Client: The target is the CheY-P phosphatase CheC from Alteromonadales, possibly one domain of it, and its sequence is: MNMPLSEEQRDGLQELMNISMGQAANSLARLIETKISLSIPEITSVSPNQLNEICNTAHVYRTRQSFLGEIKGEVINLLSPQGLQEIAELMDYDSPLDDSDLNEVLLDLSNILAGACLNGFSSQLELKTSLTMPTIYKHQLSDDIAEWKTTLVMKIAFIIESIAFDSRVIICLDEKSIKTVIQKLNAMLGIED
The starting binder is a nanobody, numbered sequentially along the chain: QVQLQESGGGSVQAGGSLKLSCAASGRPISRLHIGWFRQAPGQDREFVATIAFADNTYYADSVKGRFTISRDNAKNTGYLQMNSLKPEDTAVYYCAARKGGITWTVSKIDYWGQGTQVTVSS

Predicted structure:
Amino acid sequence: MNMPLSEEQRDGLQELMNISMGQAANSLARLIETKISLSIPEITSVSPNQLNEICNTAHVYRTRQSFLGEIKGEVINLLSPQGLQEIAELMDYDSPLDDSDLNEVLLDLSNILAGACLNGFSSQLELKTSLTMPTIYKHQLSDDIAEWKTTLVMKIAFIIESIAFDSRVIICLDEKSIKTVIQKLNAMLGIED
Amino acid sequence: QVQLQESGGGSVQAGGSLKLSCAASGRPISRLHIGWFRQAPGQDREFVATIAFADNTYYADSVKGRFTISRDNAKNTGYLQMNSLKPEDTAVYYCAARKGGITWTVSKIDYWGQGTQVTVSS
């Protein structure tokens, strides 16, 4: 059985995501001194199969970071190979990138985006979280999470059109954390039930 | 060239607190990953904490909950607040910085400070 959000809850959560992702975009834009565009946040409930498809998107680099605390989950970042060399140069990496530097760029970008997004989101809900170090995965995630049924997924894209780069940040909450977020959101919005 | 100068070390009894500072010059601290390593006598340097871009912080398991890393971009200075100090925290503490990248091993560090002694007596 899925746990759908009401339209009011979804709209409220989308607004929190807009604010948090805007803050994340600004943090990166100041670092690389380049304009960054955001997609409209997408908030969906997904099955394990749907989550697996998202996390194993082809033709991108992939990172994951776990977060723990008052809410728990994963942050997945899907980074285009296009434009990555240009971003690395803007971040003061030597050119051309060797494989070791490529991995460091991917981890650095993922940490900036995931950290700012999660911290912004969590602080607005007055929730404490801690984020682990990002890791790169090249294979399908081995998290065959057979026991859990539903994950709330919050997706947003960070786009630098001038170099055809994009990065998609995907915040995945476990079921207990979904309930915690909904409770905090309802309190903020004055929604009862 | 980036230079890092530590301060705030000293002697304290177990349970006490110290705050270390790392003044950076040559590059804005907002464009550095700042962190701390420590080295006890006869031991290798070990990672303590780092503050990355966007102020994400990471800690060694041995110091989580007791140490807090921070920075002040206006003063171009990083800080390590050390609470509930234990004798095993006795070491020379080194400020370290990377221009980019979040892997914190000794071989990956771009800039090192000279170190400041912290001594925790039982």
């Amino acid at each position: 059985m899925n746990m759908p959000l009401s339209e009011e809850q979804r709209d409220g959560l989308q607004e929190l995501m807009n604010i948090s992702m805007g803050q994340a975009a600004n943090s990166l834009a100041r670092l690389i001194e380049t304009k960054i565009s955001l997609s409209i946040p997408e908030i969906t409930s997904v099955s394990p199969n749907q989550l697996n498809e998202i996390c194993n998107t082809a033709h991108v680099y992939r990172t994951r970071q776990s977060f723990l605390g008052e809410i728990k989950g994963e942050v997945i970042n899907l980074l285009s190979p296009q434009g990555l060399q240009e971003i690395a140069e803007l971040m003061d990496y030597d050119s051309p990138l060797d494989d070791s530097d490529l991995n460091e760029v991917l981890l650095d970008l993922s940490n900036i985006l995931a950290g700012a997004c999660l911290n912004g989101f969590s602080s607005q809900l007055e929730l404490k979280t801690s984020l682990t170090m990002p890791t790169i995965y090249k294979h399908q995630l081995s998290d065959d999470i057979a026991e859990w049924k539903t994950t709330l997924v919050m997706k947003i894209a960070f786009i630098i059109e001038s170099i055809a780069f994009d990065s998609r940040v995907i915040i995945c909450l476990d079921e207990k954390s979904i309930k915690t977020v909904i409770q905090k959101l309802n309190a903020m919005l004055g929604i009862e039930d | 060239q980036v230079q890092l100068q530590e301060s705030g070390g000293g002697s304290v009894q177990a349970g006490g607190s110290l705050k270390l500072s790392c003044a950076a010059s040559g590059r804005p601290i907002s464009r550095l990953h700042i962190g701390w390593f420590r080295q006890a006598p006869g031991q290798d340097r070990e990672f303590v904490a780092t503050i990355a871009f966007a102020d994400n912080t990471y800690y060694a398991d041995s110091v989580k909950g007791r140490f807090t890393i921070s920075r002040d971009n206006a003063k171009n200075t990083g800080y390590l607040q050390m609470n509930s100090l234990k004798p095993e925290d006795t070491a020379v503490y080194y400020c370290a910085a990377r221009k980019g990248g979040i892997t914190w091993t000794v071989s990956k560090i771009d800039y090192w400070g000279q170190g400041t002694q912290v001594t925790v007596s039982s």

Consultant: All structures and binding changes discussed here are computed with a structure prediction model; none is measured in the lab.

Client: The first candidate is p.Arg31Ala/p.Thr50Val/p.Gly101Leu. In CDR1, the binder's Arg31 hydrogen-bonds to the backbone of the target's Leu31 and forms a salt bridge with its Asp92. Thr50, in CDR2, only grazes the target's Met133. Gly101, in CDR3, uses its own backbone to hydrogen-bond to the target's Tyr93 and Asp108. What happens?

Consultant: Predicted affinity falls sharply, and the starting design remains the parent sequence. The model no longer places the binder dependably, so there are no new contacts to read. Losing a positive charge beside Asp92 and adding bulk at Gly101 may both hurt, but the three replacements cannot be separated here.

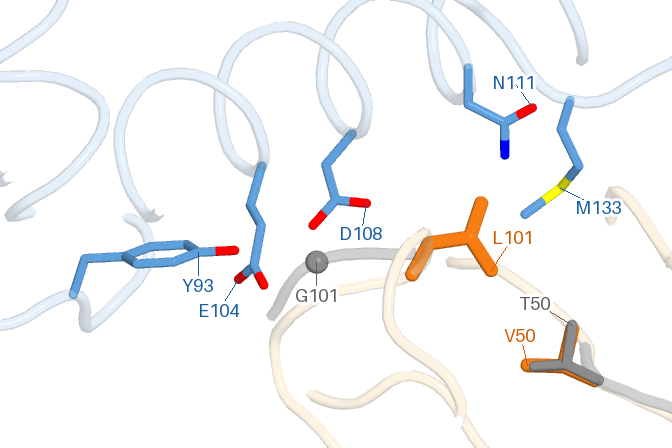
Close-up of p.Gly101Leu and p.Thr50Val, with the old side chains in gray, the new ones in orange and target residues including Tyr93, Asp108 and Met133 in blue. Here and below, any dashes link polar atoms that lie close in one sampled model; the discussion ignores those that don't recur across predictions.

Client: Next is p.Gly100Ala, also in CDR3. The glycine has only slight contact with the target's Tyr93 and Asp108. Does one methyl group matter?

Consultant: It is predicted to improve binding, and Ala100 joins the parent sequence. The alanine now rests against the target's Tyr93. The likely reason is modest: a small nonpolar group gives that aromatic ring something to touch.

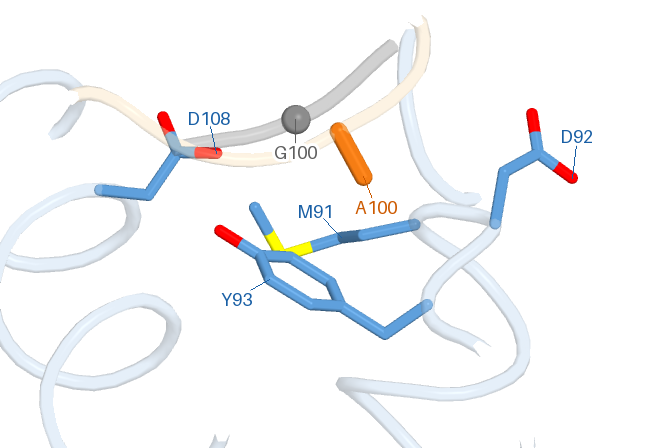
Close-up of p.Gly100Ala, with the target's Met91, Asp92, Tyr93 and Asp108 drawn.

Client: In CDR2, p.Ala52Leu replaces a residue that just reaches the target's Asn111, on a helix. How does the larger side chain do?

Consultant: The predicted effect is positive, and Leu52 is carried forward. It lies against the target's Asn111 and Met133, while the backbone of the binder's Phe53 gains a hydrogen bond to Asn111. In exchange, Ala54 loses its contact with the target's Ile112, and Tyr58 no longer rests on Asn111. Leucine's greater nonpolar surface probably suits Met133.

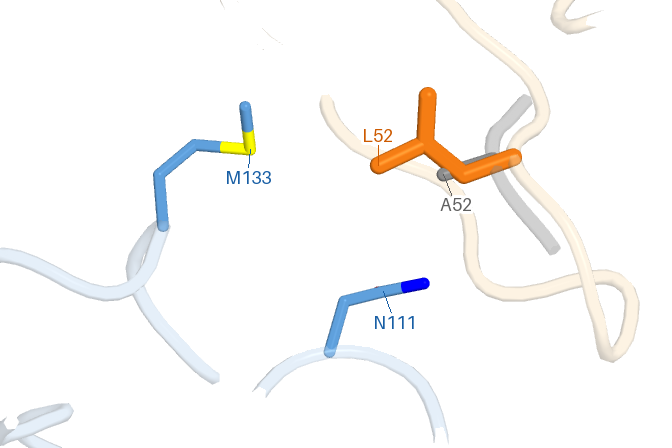
Close-up of p.Ala52Leu, with the target's Asn111 and Met133 drawn.

Client: Then p.Trp104Phe, in CDR3. The tryptophan has no steady contact with the target. Is its size needed?

Consultant: Apparently not: the replacement is predicted to be tolerated, with affinity about unchanged. It is not carried forward, so the parent sequence keeps Trp104. Phe104 makes no steady target contact either, which fits the neutral result.

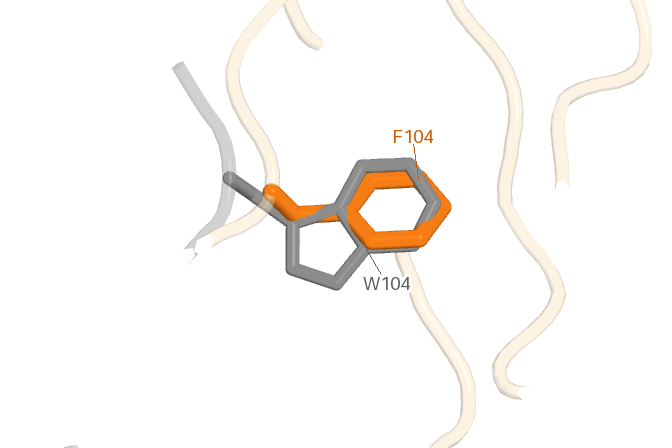
Close-up of p.Trp104Phe, where no target residue is close enough to be drawn.

Client: The following candidate is p.His33Asn/p.Ile34Val/p.Trp104Phe. In CDR1, His33 hydrogen-bonds to the target's Asp108, whereas its neighbour Ile34 has no steady target contact. Trp104 has none either. What does the combination do?

Consultant: It outperforms the parent sequence in silico, and all three replacements are carried forward. Asn33 keeps the hydrogen bond to Asp108; Val34 and Phe104 still touch nothing on the target steadily. Elsewhere, Arg31 loses its salt bridge with Asp92, Tyr58 its hydrogen bond to Asn111, and Ile102 its contact with Asn111.

The contacts therefore don't explain the gain. Since p.Trp104Phe alone is neutral in the same parent, the benefit must involve Asn33, Val34 or the combination, and nothing here says which.

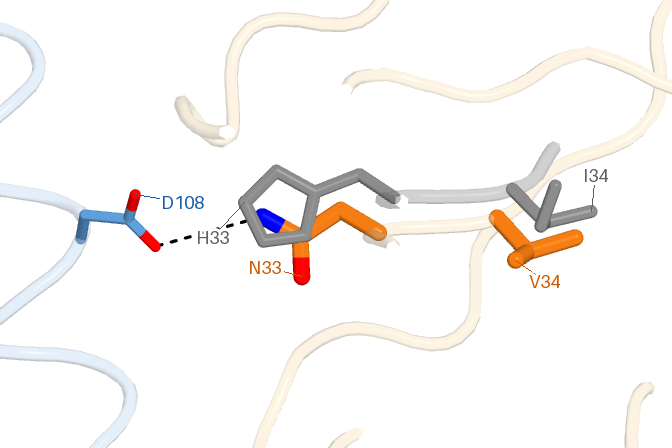
Close-up of p.His33Asn and p.Ile34Val, with the target's Asp108 drawn.

Client: With Asn33 hydrogen-bonded to the target's Asp108, p.Asn33Lys puts a positive charge opposite that acid. Does the charge help?

Consultant: Predicted affinity stays about level, and Asn33 is retained. Lys33 does form a salt bridge with Asp108. Arg31 also recovers its bridge to Asp92, Tyr58 its hydrogen bond to Asn111, and Ile102 its contact there. But Leu52 comes away from Asn111, and Phe53 loses both its contact with Asp108 and its backbone hydrogen bond to Asn111. The gains and losses plausibly cancel.

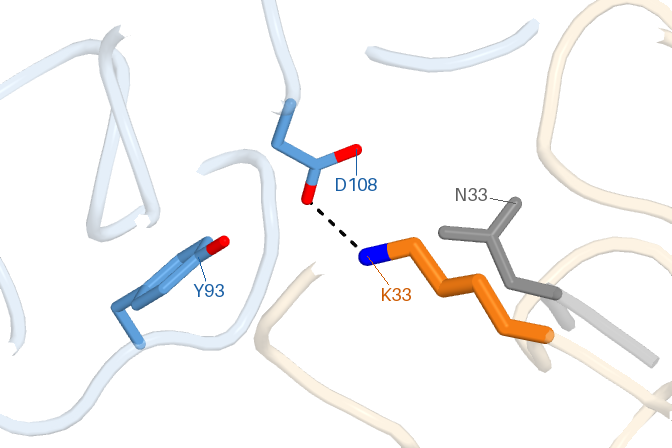
Close-up of p.Asn33Lys, with the target's Tyr93 and Asp108 drawn.

Client: Now p.Tyr58His, in CDR2. In the current parent sequence, the tyrosine hydrogen-bonds to the target's Gln65 and rests against Thr132 and Met133. Can histidine stand in?

Consultant: It is predicted to impair binding, so Tyr58 stays. His58 still lies against Thr132 and Met133 but loses the hydrogen bond to Gln65. Arg31, Asn33 and Asn56 each lose a hydrogen bond too, despite new contacts from Ala54 and Asn56. Histidine is aromatic and polar but smaller, and probably cannot cover everything tyrosine does.

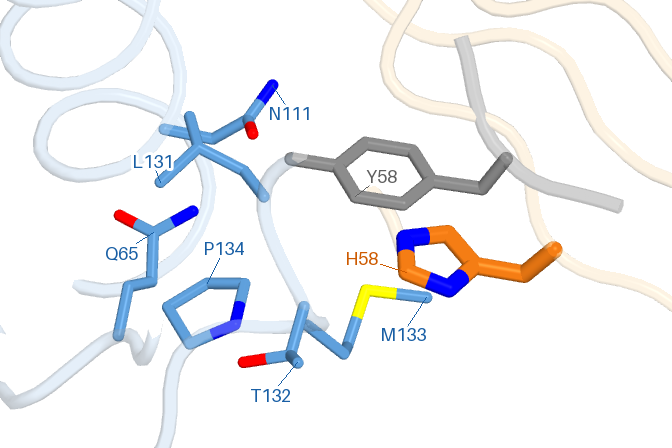
Close-up of p.Tyr58His, with the target's Gln65, Asn111, Leu131, Thr132, Met133 and Pro134 drawn.

Client: Back in CDR3, p.Ala100Ser adds a hydroxyl where the alanine sits against the target's Tyr93. Is that polarity useful?

Consultant: It makes little difference: predicted affinity is about the same, and the parent sequence keeps Ala100. Ser100 rests against Tyr93 as alanine does. The two are close in size, and the hydroxyl finds no steady partner on the target.

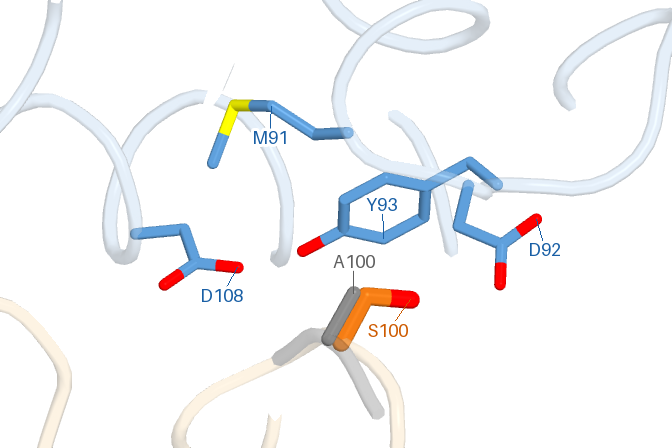
Close-up of p.Ala100Ser, with the target's Met91, Asp92, Tyr93 and Asp108 drawn.

Client: One position along is p.Gly101Gln. Gly101 has no side chain, but its backbone hydrogen-bonds to the target's Tyr93 and Asp108. Does a long polar side chain fit?

Consultant: The replacement is predicted to be severely damaging, and Gly101 remains. No reliable placement of the binder survives, so no new contacts can be described. Because this is a single change, the fall belongs to position 101, where there is probably little room for a side chain.

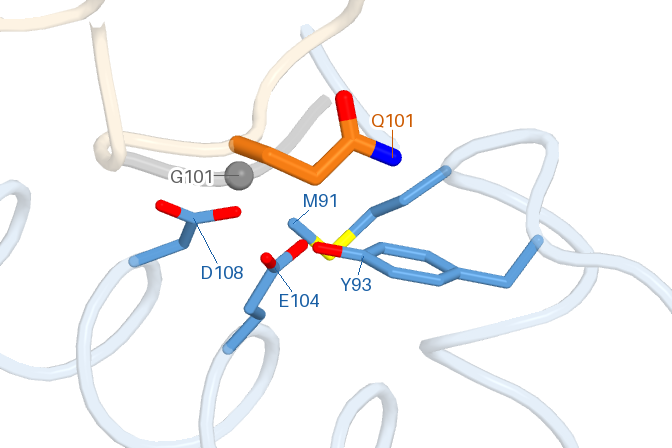
Close-up of p.Gly101Gln, with the target's Met91, Tyr93, Glu104 and Asp108 drawn.

Client: Next door, p.Ile102Tyr changes a CDR3 residue whose backbone hydrogen-bonds to the target's Glu104. Its side chain lies against Leu107, Asp108, Met133 and Pro134. How does tyrosine compare?

Consultant: It underperforms the parent sequence by a wide margin in silico, so Ile102 stays. Yet Tyr102 keeps all those contacts and adds one with Asn111. Arg31, Tyr58 and Ala100 also gain contacts, while Leu52 leaves Met133 and Lys108 loses its hydrogen bond to Ser100. Those two losses look too small to account for so large a fall; the contacts leave it unexplained.

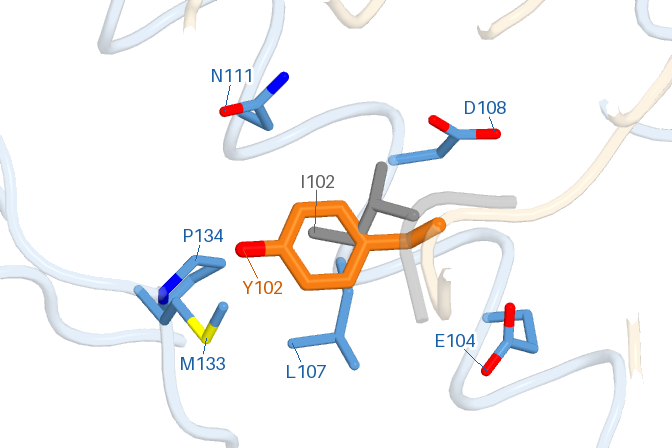
Close-up of p.Ile102Tyr, with the target's Glu104, Leu107, Asp108, Asn111, Met133 and Pro134 drawn.

Client: The same tyrosine appears in p.Tyr58Leu/p.Ala100Trp/p.Ile102Tyr. The parent residues are Tyr58, against the target's Thr132 and Met133 and bonded to Gln65; Ala100, against Tyr93; and Ile102, bonded to Glu104 and lying over Leu107, Asp108, Met133 and Pro134. Do the three work together?

Consultant: No, the predicted effect is strongly negative, and none is carried forward. The binder shifts on the target. Trp100 now covers Leu31, Ile32, Met91 and Ile112, but Leu58 reaches only Met133, and Tyr102 keeps only Leu107 and Met133. Salt bridges and hydrogen bonds from Arg27, Arg31 and Asn33 are lost. Tyr102 is damaging alone, so the shares of the other two remain open.

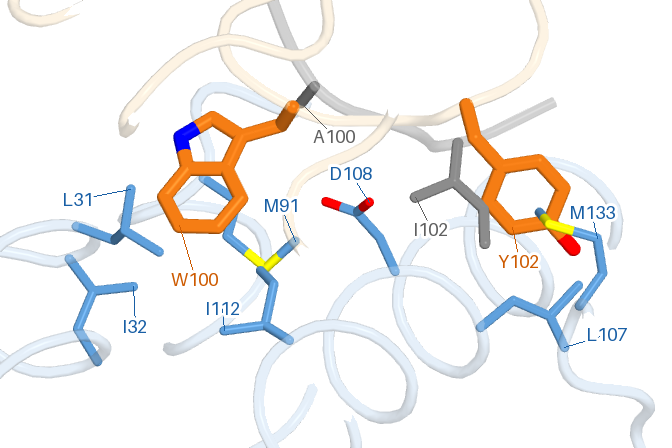
Close-up of p.Ile102Tyr and p.Ala100Trp, with target residues including Leu31, Met91, Leu107, Ile112 and Met133 drawn.

Client: What about a charged residue in p.Gly101Lys? The glycine's backbone bonds to the target's Tyr93 and Asp108, and acidic Asp92 is nearby.

Consultant: Predicted affinity drops a long way, and Gly101 is kept. Lys101 does find partners: it hydrogen-bonds to the backbone of Asp92 and leans on Asp92 and Tyr93. But the glycine's own backbone bonds disappear, as do Arg27's salt bridge with Asp92 and the hydrogen bonds from Arg31 and Asn33. The new contacts seem not to repay the disruption caused by the added bulk.

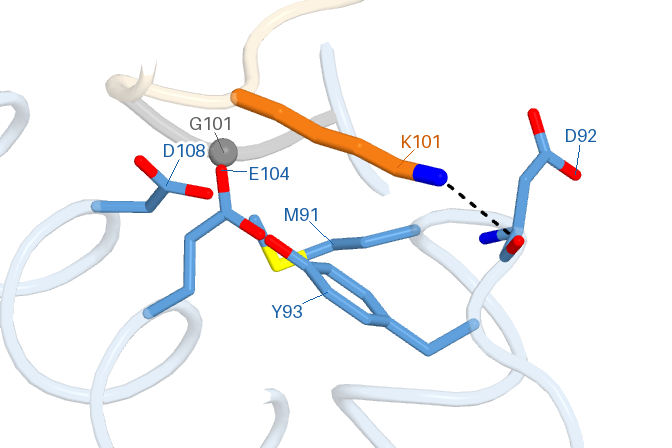
Close-up of p.Gly101Lys, with the target's Met91, Asp92, Tyr93, Glu104 and Asp108 drawn.

Client: p.Tyr58Leu now comes alone. Tyr58 bonds to the target's Gln65 and touches Thr132 and Met133. Is a nonpolar side chain enough?

Consultant: It is predicted to be highly damaging, and Tyr58 stays. Leu58 holds no steady target contact. Arg31 and Asn33 also lose their hydrogen bonds, and Leu52 its contact with Asn111. Leucine lacks both the aromatic ring and the hydroxyl, which probably explains much of the loss.

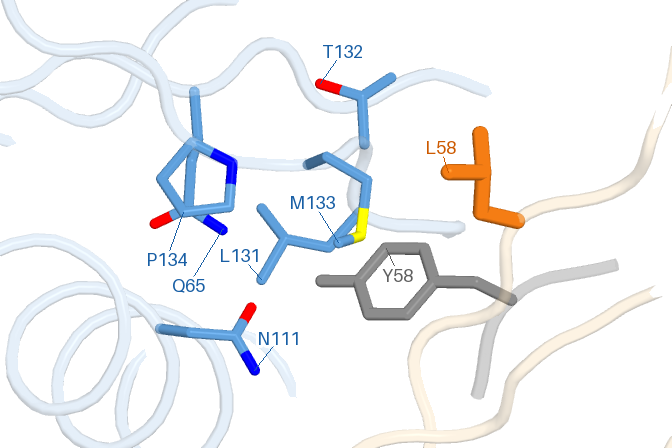
Close-up of p.Tyr58Leu, with the target's Gln65, Asn111, Leu131, Thr132, Met133 and Pro134 drawn.

Client: p.Tyr58Met offers a longer, flexible side chain at the same site, in place of the same contacts with Gln65, Thr132 and Met133. Does it reach them?

Consultant: No. Met58 has no steady target contact, and the candidate falls far below the parent sequence in predicted binding, so it is dropped. Asn33 loses its bond to Asp108, Leu52 its contact with Asn111, and Phe53 its contact with Leu31. New contacts from Arg31 and Asn56 do not compensate. Like leucine, methionine has neither the ring nor the hydroxyl.

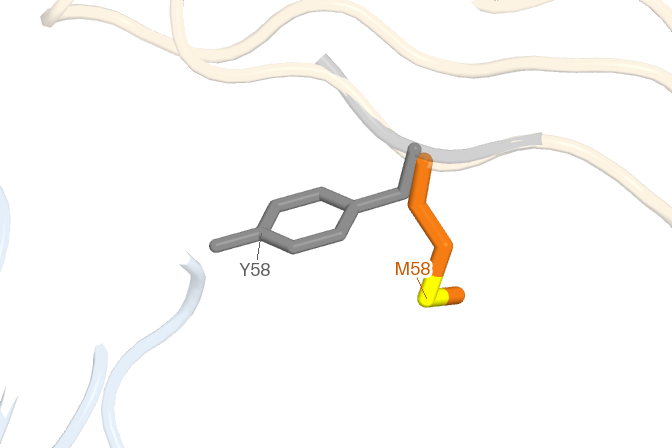
Close-up of p.Tyr58Met, with the old binder laid onto the new pose and no target residue close enough to be drawn.

Client: p.Lys99Ser/p.Thr103Val/p.Lys108Asn changes three CDR3 residues. Lys99 skims the target's Met91, Asp92 and Asp94. Thr103 hydrogen-bonds to Glu104 through both backbone and side chain, and Lys108 hydrogen-bonds to Ser100. Can they be replaced together?

Consultant: The prediction is a large loss of affinity, with no trustworthy pose, and the parent sequence is unchanged. Valine cannot make threonine's side-chain hydrogen bond, which may contribute. The candidate doesn't show which replacement matters most.

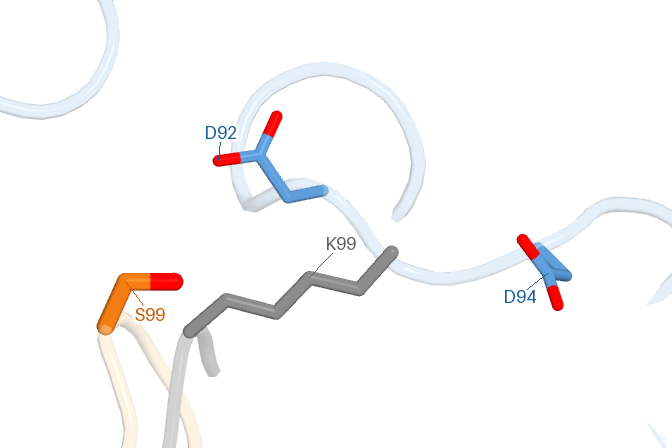
Close-up of p.Lys99Ser, with the target's Asp92 and Asp94 drawn.

Client: p.Arg27Val/p.Ala100Met/p.Gly101Tyr affects Arg27's salt bridge with the target's Asp92, Ala100's contact with Tyr93, and Gly101's backbone bonds to Tyr93 and Asp108. What is the result?

Consultant: Binding is predicted to be badly impaired, the pose is again unreliable, and all three replacements are rejected. Tyrosine puts bulk at position 101, where glutamine and lysine are each damaging alone, so it is a likely contributor. The effects of Val27 and Met100 cannot be isolated.

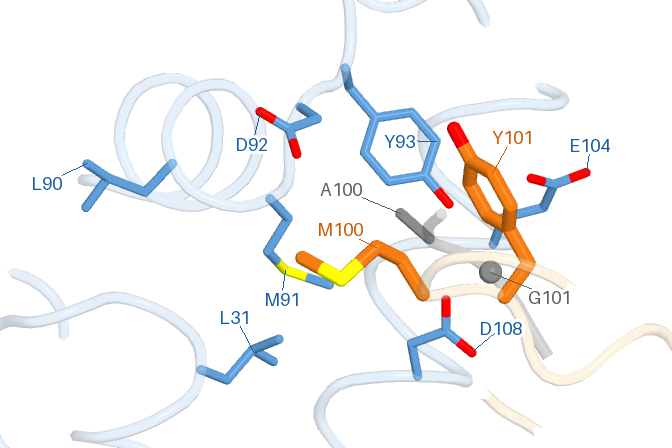
Close-up of p.Gly101Tyr and p.Ala100Met, with target residues including Leu31, Met91, Asp92, Tyr93 and Asp108 drawn.

Client: p.Leu52Phe/p.Phe53His/p.Tyr58Asn reworks CDR2. Leu52 lies against the target's Asn111 and Met133. Phe53 covers Leu31, Asp108 and Ile112, with a backbone bond to Asn111. Tyr58 bonds to Gln65 and touches Thr132 and Met133. How does this version fare?

Consultant: Far worse than the parent sequence, by prediction, and it is not adopted. Phe52 keeps only Met133, His53 only Ile112, and Asn58 nothing steady. Asn56 loses hydrogen bonds to Asn119 and the backbone of Asn111, though Arg31 regains its salt bridge with Asp92. Less nonpolar and aromatic coverage is a plausible cause, but the shares cannot be divided.

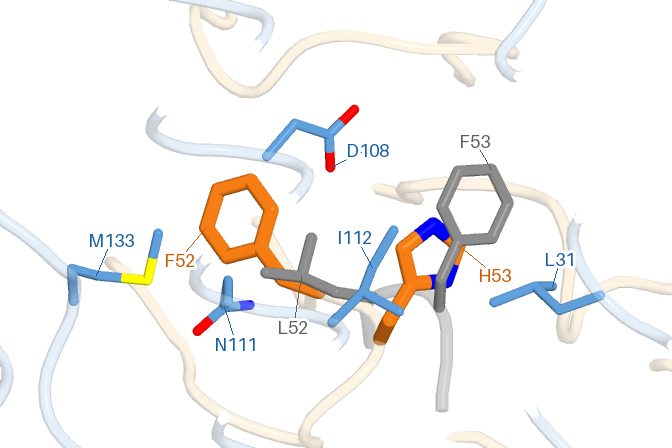
Close-up of p.Phe53His and p.Leu52Phe, with the target's Leu31, Asp108, Asn111, Ile112 and Met133 drawn.

Client: Which design is best overall?

Consultant: The parent sequence as it stands after p.His33Asn/p.Ile34Val/p.Trp104Phe, which also carries p.Gly100Ala and p.Ala52Leu. Its predicted binding is far better than the starting design's, and its computed pose is confident. The sequence is: QVQLQESGGGSVQAGGSLKLSCAASGRPISRLNVGWFRQAPGQDREFVATILFADNTYYADSVKGRFTISRDNAKNTGYLQMNSLKPEDTAVYYCAARKAGITFTVSKIDYWGQGTQVTVSS

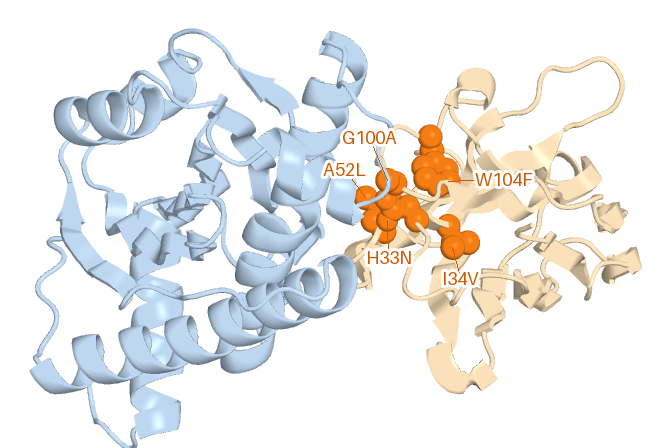
The whole final complex, with the target in pale blue, the binder in pale orange and the side chains that differ from the start shown as orange spheres.

Client: What does this target want from a binder?

Consultant: The predictions favor a tight CDR3 turn, a nonpolar and aromatic CDR2, and polar or charged residues facing the target's acids.

In CDR3, keep Gly101: glutamine and lysine are each very damaging there, and leucine and tyrosine appear only in failed combinations. Position 100 favors a small residue. Alanine beats glycine and serine matches alanine, while tryptophan and methionine are untested alone. Keep Ile102, since tyrosine is damaging even with most contacts intact.

In CDR2, Tyr58 is the clearest requirement. Histidine is worse, and leucine and methionine are much worse, so both ring and hydroxyl seem useful. Leucine at 52 improves on alanine. Phe53 covers Leu31, Asp108 and Ile112, and Asn56 hydrogen-bonds to Asn111 and Asn119. Phe53 is changed only in combination and Asn56 never, so their importance is inferred from contacts.

Facing the acids, position 33 accepts asparagine or lysine opposite Asp108. Arg27 pairs with Asp92 and Arg98 with Glu104; Thr103 also bonds to Glu104. These are sensible to keep, although Arg98 is never changed, and Arg27 and Thr103 only alongside other residues. The same caution covers Arg31 and Lys108.

Position 104 tolerates tryptophan or phenylalanine. Above all, avoid adding a side chain at 101 or giving up the aromatic ring at 58, and don't assume that a new contact means better predicted binding: Lys101 and Tyr102 both gain contacts and still fall far behind.